Nanobody designs against a DUF2087 domain-containing protein

Target, a DUF2087 domain-containing protein from the Terrabacteria group (possibly one domain of it): MAALYRARPNGRAPRRFEEKVLHDFLEDGRLKAIPRQRKKREVVLRHLAGKFEPGPSYTEKAVNEVLHRYHEDVATLRREMVGYGLLARLGSEYWRAQ

Starting nanobody (VHH): QVQLQESGGGLVQAGGSLRLSCAASGSISGFNKIGWYRQAPGKQRELLASINGYGYTYYADSVKDRFTISRDNAKNTVYLQINSLKPEDTAVYYCNSYRLVGPGEGESYWGQGTQVTVSS

Structure prediction before any mutation:
Amino acid sequence: MAALYRARPNGRAPRRFEEKVLHDFLEDGRLKAIPRQRKKREVVLRHLAGKFEPGPSYTEKAVNEVLHRYHEDVATLRREMVGYGLLARLGSEYWRAQ
Amino acid sequence: QVQLQESGGGLVQAGGSLRLSCAASGSISGFNKIGWYRQAPGKQRELLASINGYGYTYYADSVKDRFTISRDNAKNTVYLQINSLKPEDTAVYYCNSYRLVGPGEGESYWGQGTQVTVSS
Repeated sequence: MAALYRARPNGRAPRRFEEKVLHDFLEDGRLKAIPRQRKKREVVLRHLAGKFEPGPSYTEKAVNEVLHRYHEDVATLRREMVGYGLLARLGSEYWRAQ
Repeated sequence: QVQLQESGGGLVQAGGSLRLSCAASGSISGFNKIGWYRQAPGKQRELLASINGYGYTYYADSVKDRFTISRDNAKNTVYLQINSLKPEDTAVYYCNSYRLVGPGEGESYWGQGTQVTVSS
């Protein structure tokens, strides 16, 4: 019997899926495309949210500068991250929600 | 549904200190972010300090050496200690709290404000 899959502590199966998504959608640290499937898109967006500090507030320009390091369509990423609850927004102020 | 009430403002001489309080009508332990803002006449409201649900604090550069934010979850209250006050700190001070209520949805609550007036 061959082990086709190894479970890891903390329910690694969701983490193995996440690692595969990031491997498939990132190249040289940049996002190749925004995934069309919701489950894959959430993984990518959570990865990008991790590029923000959890304490500071950011202007929209500052959010765009962080995101532009990873993809050209910063407006879509920013809106999606707010929509997924990964960034929060109040007026022109953004911050890492999680 | 959550009401916020600021207090602790008043008239103070330059160099003085005040402790502002923001009392919430409900629990603050689940709030994503609670912040203090101020607005002087003719100016835009500006963020001064915030504390998030994980305990990270943020301070605007203009106040980071003089202001301290803290919270007391048992009293559902957030404080702003404001020291070394200057006439340019004169403003109405507001607290704001933000709660995530679902994916892409949040609720923002503002208090009525408390006046701080710093005389030279």

The site lay across the target's strand residues Leu87 to Leu90, Glu93 and Trp95, flanked by the Pro54 to Ser57 loop and helical Val82 and Gly83. The nanobody's CDR1 initially met target Ser57, Glu93, Trp95 and Ala97, while CDR2 covered the loop and CDR3 reached Gly83, Ala88 and Trp95. Framework Tyr37 hydrogen-bonded to target Glu93.

All structures and binding outcomes here were computed, not measured. Residues are numbered sequentially along each chain, without an antibody numbering scheme. Every substitution was made in the nanobody and compared with the working design, the best one up to that point.

Design 1. Lys33 to His, in CDR1, was predicted to be damaging. The lysine had formed a salt bridge with target Glu93, hydrogen-bonded to Ser57 and rested against Trp95. The variant could not be placed with confidence. Histidine is shorter and mostly uncharged at neutral pH, so it was probably a weaker partner for the glutamate.

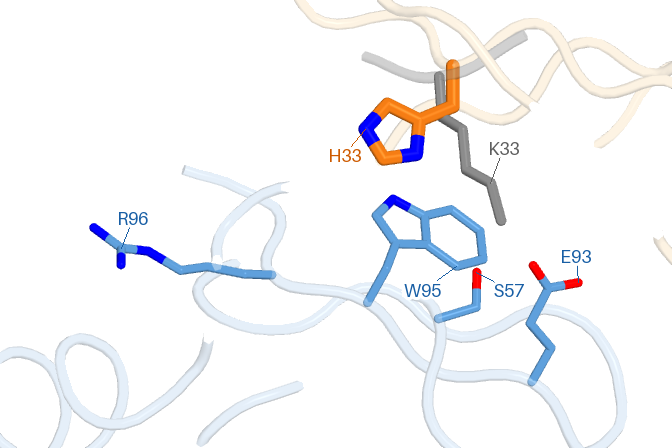
Lys33 to His overlaid on the earlier pose near target Ser57, Glu93, Trp95 and Arg96, with the old side chain gray, the new one orange and target residues blue. In every panel, a dashed line is a polar contact in that particular model; a bond that most other predictions lack is treated as absent in the text.

Design 2. Pro103 to Ala together with Gly104 to Glu, in CDR3, gave a poorer predicted binder. Pro103 had only grazed target Gly83, while Gly104 had made a backbone-to-backbone hydrogen bond with it. No reliable pose emerged for the variant. A side chain at 104 may have obstructed that close approach, although the two substitutions were not separated.

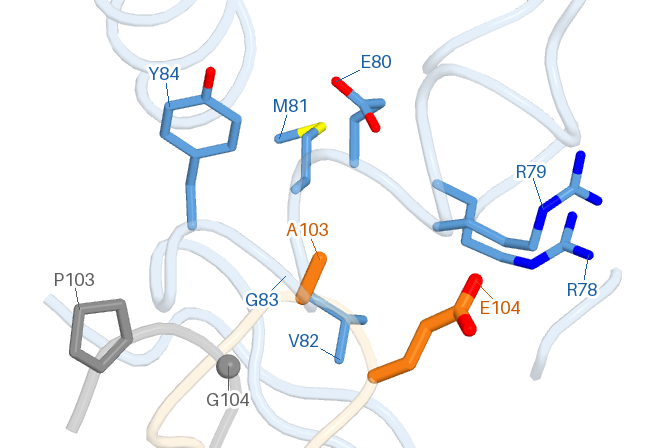
Pro103 to Ala and Gly104 to Glu overlaid on the earlier pose, beside target Arg78 to Tyr84.

Design 3. Tyr58 to Asn, in CDR2, was expected to hurt. The tyrosine had lain against target Pro56, a favorable pairing of aromatic and proline rings. Asparagine offers a small polar amide in place of that broad face, which may explain why the variant's binding mode was uncertain.

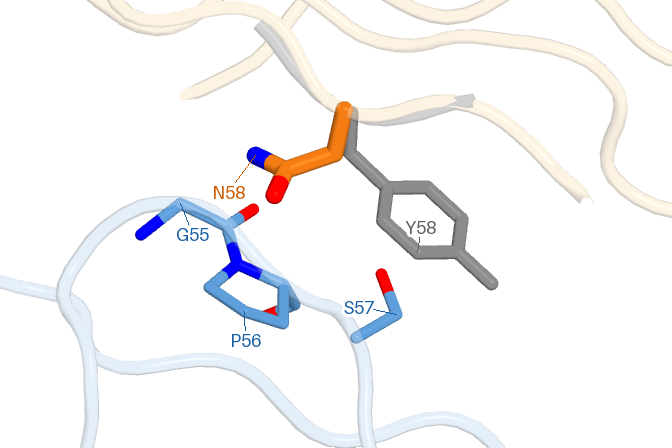
Tyr58 to Asn overlaid on the earlier pose, with target Gly55, Pro56 and Ser57.

Design 4. Tyr58 to Thr was predicted to be damaging, and the model did not settle on a position for the nanobody. Threonine keeps a hydroxyl, but its short, branched side chain probably could not cover target Pro56 as the ring had. The starting sequence remained the working design.

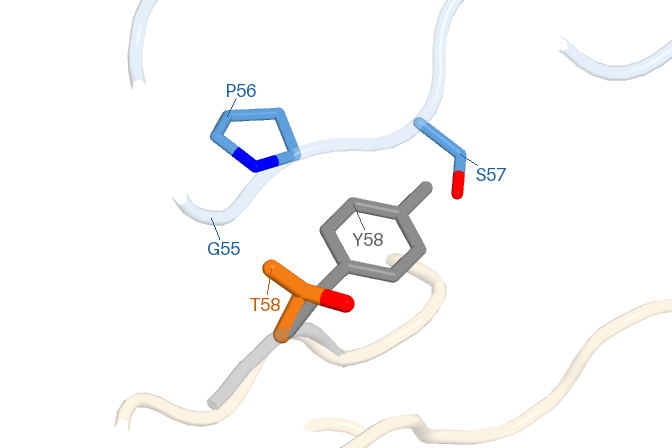
Tyr58 to Thr overlaid on the earlier pose, near target Gly55, Pro56 and Ser57.

Design 5. Lys33 to Arg was predicted to be advantageous and became the working design. Arginine kept the salt bridge to target Glu93, the hydrogen bond to Ser57 and the contact with Trp95. Since the partners were unchanged, any gain presumably lay in the quality of the fit: the flat guanidinium group retains the positive charge, offers more hydrogen-bond donors and sits well against aromatic rings.

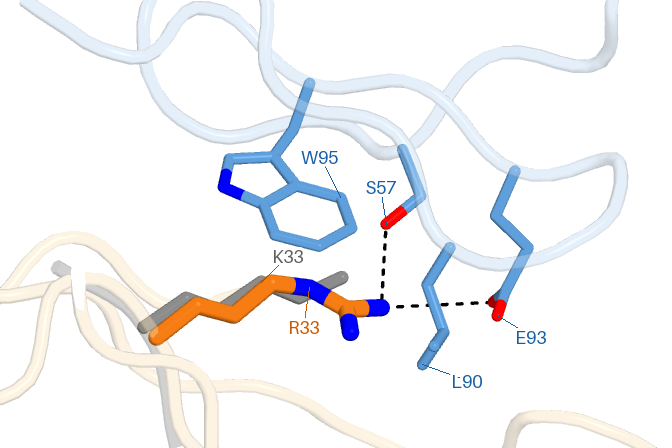
Lys33 to Arg among target Ser57, Leu90, Glu93 and Trp95.

Design 6. Asn96 to Trp, at the base of CDR3, produced a much poorer predicted binder. The asparagine had only brushed target Leu90, and the tryptophan variant had no dependable pose. The large indole may have crowded the interface or disturbed the footing of the loop.

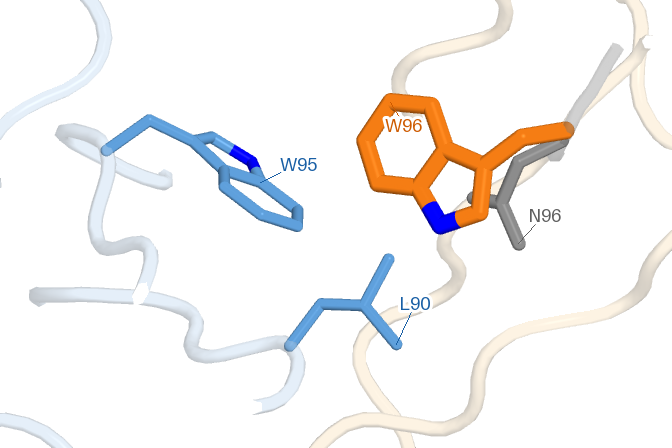
Asn96 to Trp overlaid on the earlier pose, with target Leu90 and Trp95.

Design 7. Tyr58 to His was expected to hurt severely. In the working design the tyrosine lay against target Pro56 and Ser57, whereas with histidine the complex could not be modelled confidently. Aromatic character alone seemed insufficient, perhaps because imidazole is smaller and more polar than the tyrosine ring.

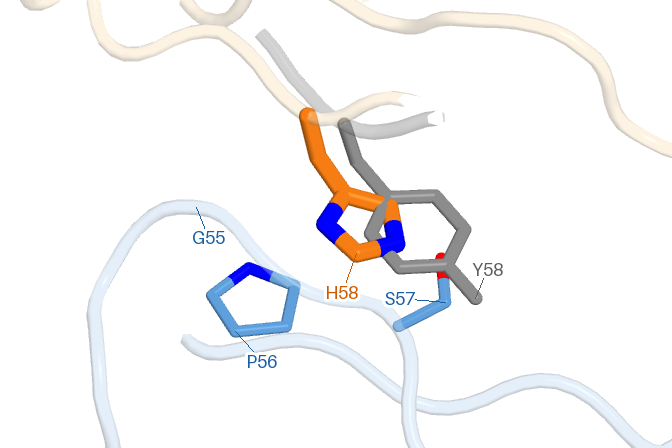
Tyr58 to His beside target Gly55, Pro56 and Ser57.

Design 8. Glu107 to Arg, in CDR3, gave a poorer predicted binder. Neither side chain touched the target consistently. Elsewhere, nanobody Leu100 gained a contact with target Gly85, but nanobody Asn32 lost its hydrogen bonds to target Trp95 and the Ala97 backbone. The charge reversal may have acted indirectly, through the arrangement of the binding loops.

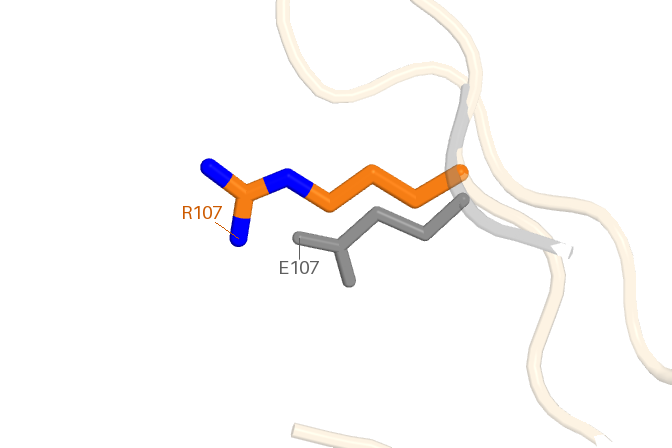
Glu107 to Arg, with no target residue close enough to be drawn.

Design 9. Combining Tyr58 to His with Tyr98 to Ala, in CDR3, was predicted to be highly damaging. The first tyrosine had covered target Pro56 and Ser57, and the second had lain against Ala88 and Trp95. Without them, no convincing pose was found. His58 alone had already caused a large predicted loss, so the result said little about Ala98.

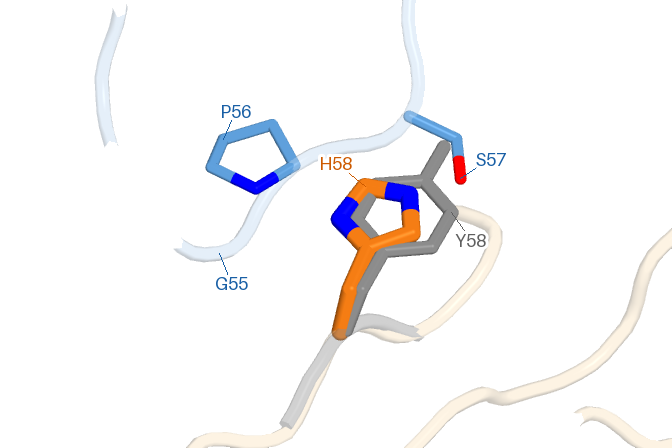
The Tyr58 to His substitution overlaid on the earlier pose, with target Gly55, Pro56 and Ser57.

Design 10. Gly106 to Ala with Ser108 to Gly, both in CDR3, was expected to help, and the pair entered the working design. Gly106 had lacked a stable contact, whereas alanine met target Trp95; position 108 still only skimmed Leu90. The pose shifted, so that nanobody Arg33 and Ser50 hydrogen-bonded to the backbone of target Gly55 and nanobody Tyr58 rested against that glycine. In exchange, nanobody Asn52 lost its bond to the target Pro54 backbone, and nanobody Tyr98 left Ala88. The added methyl group plausibly contributed, but neither substitution was tested alone.

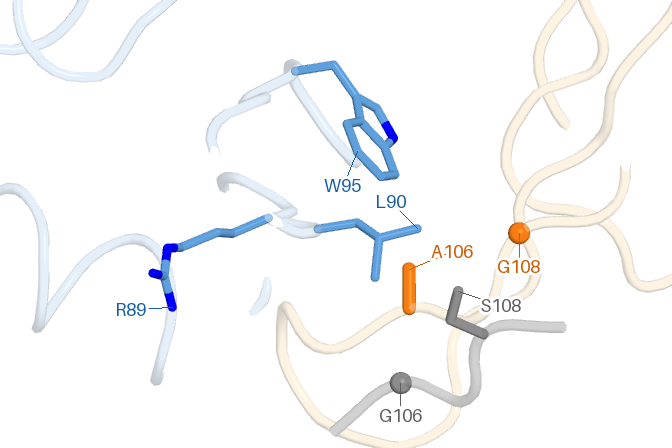
Gly106 to Ala and Ser108 to Gly, with target Arg89, Leu90 and Trp95.

Design 11. Arg33 to Phe with Tyr54 to Leu, in CDR2, made a far poorer predicted binder. Arg33 had linked target Gly55, Ser57, Glu93 and Trp95, while Tyr54 had leaned on target Gln98. The variant's placement was unreliable. Phenylalanine can supply neither the salt bridge nor the side-chain hydrogen bonds, a likely cost, though Leu54 may have shared the responsibility.

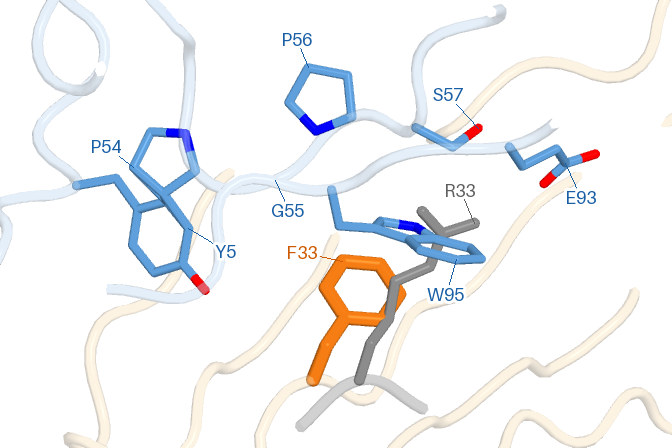
The Arg33 to Phe substitution among target Tyr5, Pro54 to Ser57, Glu93 and Trp95.

Design 12. Pro103 to Gly yielded a better predicted binder and was carried forward. Both residues made only glancing contact with target Val82, Gly83 and Gly85. The difference appeared at nanobody Glu105, which now lay against target Val82 and Arg89 and formed a salt bridge with the arginine. Replacing rigid proline with flexible glycine probably let CDR3 bend into this position.

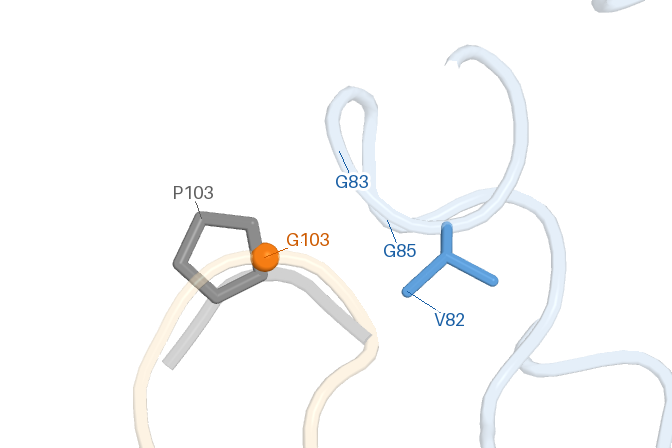
Pro103 to Gly near target Val82, Gly83 and Gly85.

Design 13. Glu107 to Val was predicted to be severely damaging. Either residue was only marginally in contact with target Leu90. However, nanobody Asn32 lost its hydrogen bond to target Trp95, and nanobody Tyr98 lost its contact with Leu90 and its hydrogen bond to Glu93. As with arginine at 107, the effect seemed indirect, and the local contacts did not explain it.

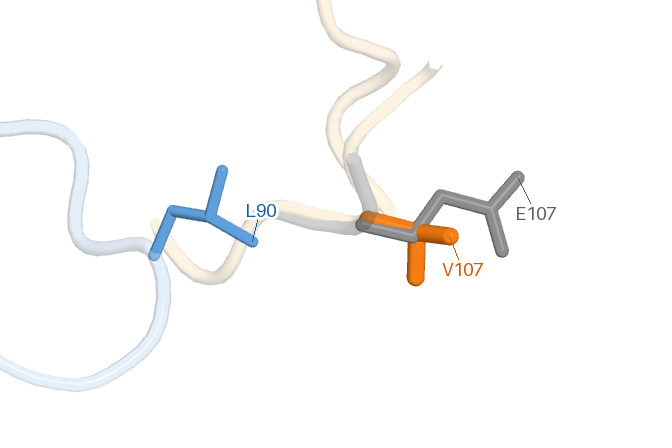
Glu107 to Val beside target Leu90.

Design 14. Leu100 to Ile, in CDR3, was expected to hurt. Leucine had lightly touched target Ala88 and Ala97, and isoleucine kept only the slight contact with Ala88. So small a difference hardly accounted for the outcome, though branching closer to the backbone may have suited the loop less well.

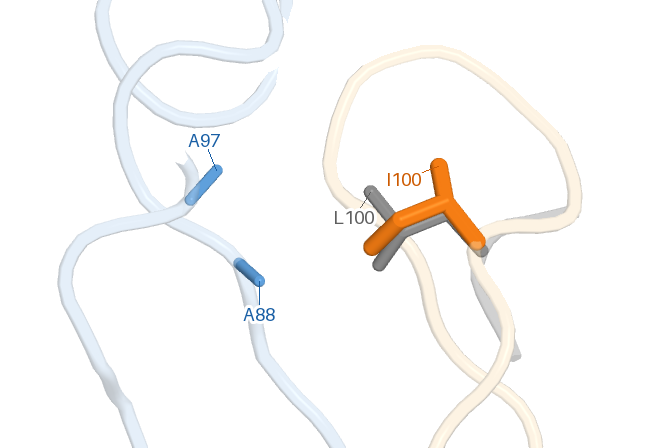
Leu100 to Ile, with target Ala88 and Ala97.

Design 15. With Tyr98 to Leu, the nanobody was a much poorer predicted binder. The tyrosine had nestled against target Leu90, Glu93 and Trp95 and hydrogen-bonded to Glu93. The leucine variant could not be positioned reliably. Hydrophobicity alone appeared inadequate at a spot that had accommodated both a flat ring and its hydroxyl.

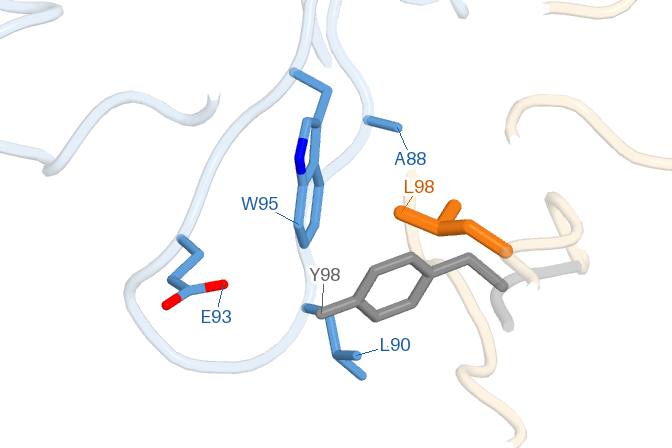
Tyr98 to Leu among target Ala88, Leu90, Glu93 and Trp95.

Design 16. Tyr98 to Ala together with Leu100 to Ile was predicted to be damaging. Ala98 still touched target Trp95 but gave up Leu90 and Glu93, and Ile100 again only brushed Ala88. Nanobody Glu105 also stopped lying against target Arg89. Ile100 had been unfavorable alone, so the share due to alanine was unclear. The predicted loss was milder than with Leu98, suggesting that bulk of the wrong shape could be worse than a gap.

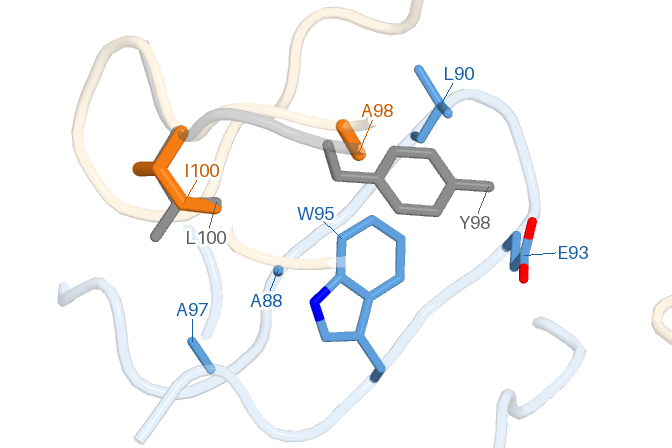
Tyr98 to Ala and Leu100 to Ile, with target Ala88, Leu90, Glu93, Trp95 and Ala97.

Design 17. Tyr58 to Ser was expected to hurt greatly. Serine still met target Pro56 but no longer covered Gly55. Nanobody Phe31 picked up contacts with target Pro54, Ala97 and Gln98, while nanobody Asn32 lost its hydrogen bonds to Trp95 and Ala97, and Arg33 its bond to Gly55. The tyrosine ring may therefore have helped to keep CDR1 in register as well.

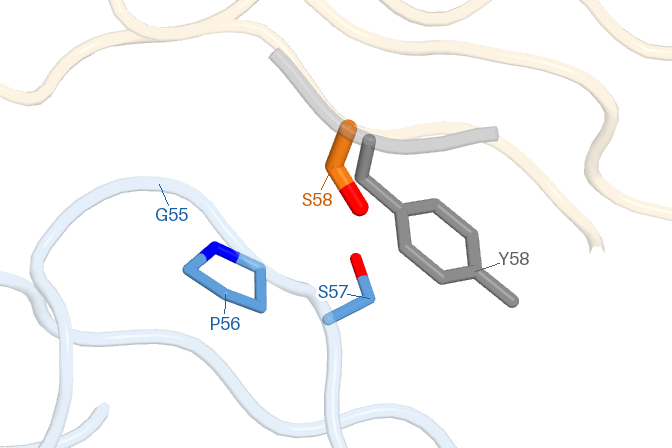
Tyr58 to Ser, with the old binder overlaid on the new pose beside target Gly55, Pro56 and Ser57.

Design 18. Gly103 to His with Gly104 to Asp was predicted to be strongly damaging. Gly103 had skirted target Val82, Gly83 and Gly85, and the Gly104 backbone had hydrogen-bonded to those of Val82 and Arg89. The variant had no well-defined binding mode. Side chains probably crowded or stiffened this turn. As in design 2, an acidic residue at 104 came with a change at 103, so neither could be singled out.

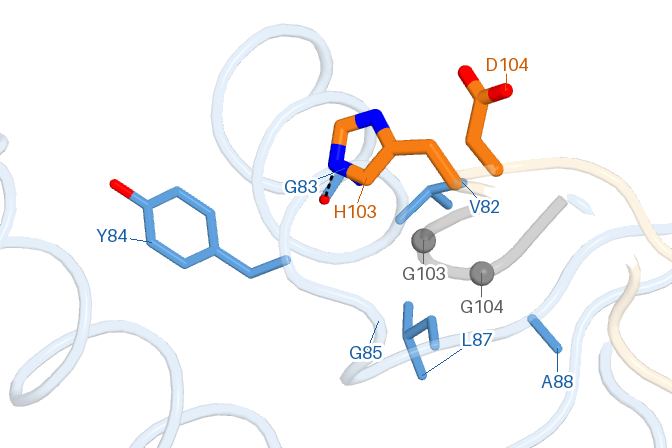
Gly103 to His and Gly104 to Asp, with target Val82 to Gly85, Leu87 and Ala88.

Design 19. Tyr58 to Leu resulted in a far poorer predicted binder. The pose shifted, and leucine left target Gly55 and Pro56 for target Ser57, Tyr58, Thr59 and Glu93. Nanobody Ser50 gained a hydrogen bond to target Glu93, Asn52 gained one to the Gly55 backbone, and Tyr56 met Pro56. These apparently did not offset the lost hydrogen bonds from nanobody Asn32 to target Trp95 and Ala97, and from Arg33 to Gly55. An aliphatic side chain seemed unable to hold the original seating.

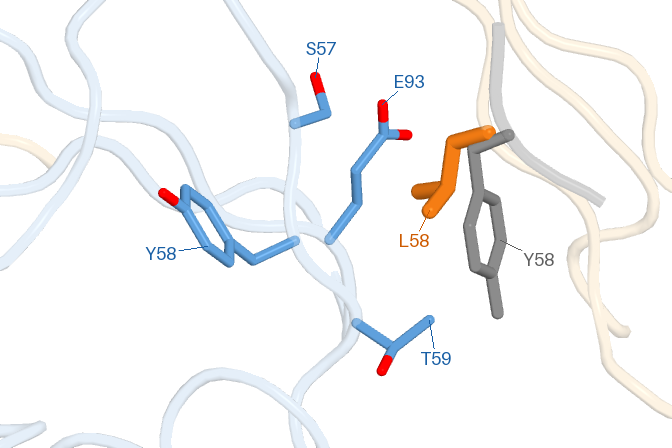
Tyr58 to Leu, with the old binder overlaid on the new pose near target Ser57, Tyr58, Thr59 and Glu93.

The best overall was design 12, carrying Lys33 to Arg, Pro103 to Gly, Gly106 to Ala and Ser108 to Gly. It was a far better predicted binder than the starting nanobody, and its interface was modelled with confidence.

Final sequence: QVQLQESGGGLVQAGGSLRLSCAASGSISGFNRIGWYRQAPGKQRELLASINGYGYTYYADSVKDRFTISRDNAKNTVYLQINSLKPEDTAVYYCNSYRLVGGGEAEGYWGQGTQVTVSS

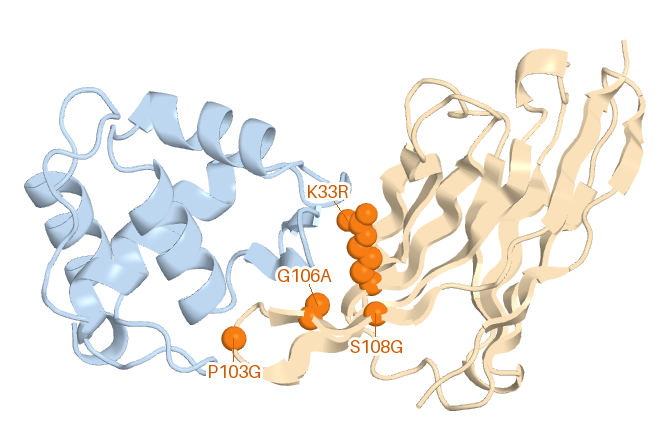
The final complex, with the target pale blue, the nanobody pale orange and side chains that differ from the start shown as orange spheres.

The predictions favored a binder that surrounded target Glu93 and Trp95 with a long cation and an aromatic hydrogen-bond donor. Nanobody Arg33 supplied the salt bridge and also bonded to target Ser57 and the Gly55 and Pro56 backbone. Nanobody Tyr98 fitted against target Leu90 and Trp95 and, like Tyr37, hydrogen-bonded to Glu93, while the small polar Asn32 bonded to Trp95 and the Ala97 backbone.

Over the target's Pro54 to Ser57 loop, the preference was for a broad aromatic face. Nanobody Tyr58 outperformed Asn, Thr, His, Ser and Leu in the predictions, with Tyr56, Leu47 and Ser50 completing that patch. Near target Val82 and Arg89, the predictions favored a flexible CDR3 with small residues around an acidic one: glycines at 103 and 104, Glu105 for the salt bridge to Arg89, and Ala106 against Trp95. The backbones of Gly104 and Ala106 hydrogen-bonded directly to the target's.

The predictions argued against losing the charge at nanobody position 33, replacing Tyr58 or Tyr98, and adding bulk at 96 or in the 103 to 104 turn. They also favored keeping Leu100 and Glu107, whose replacement was expected to hurt even though both made little direct contact with the target.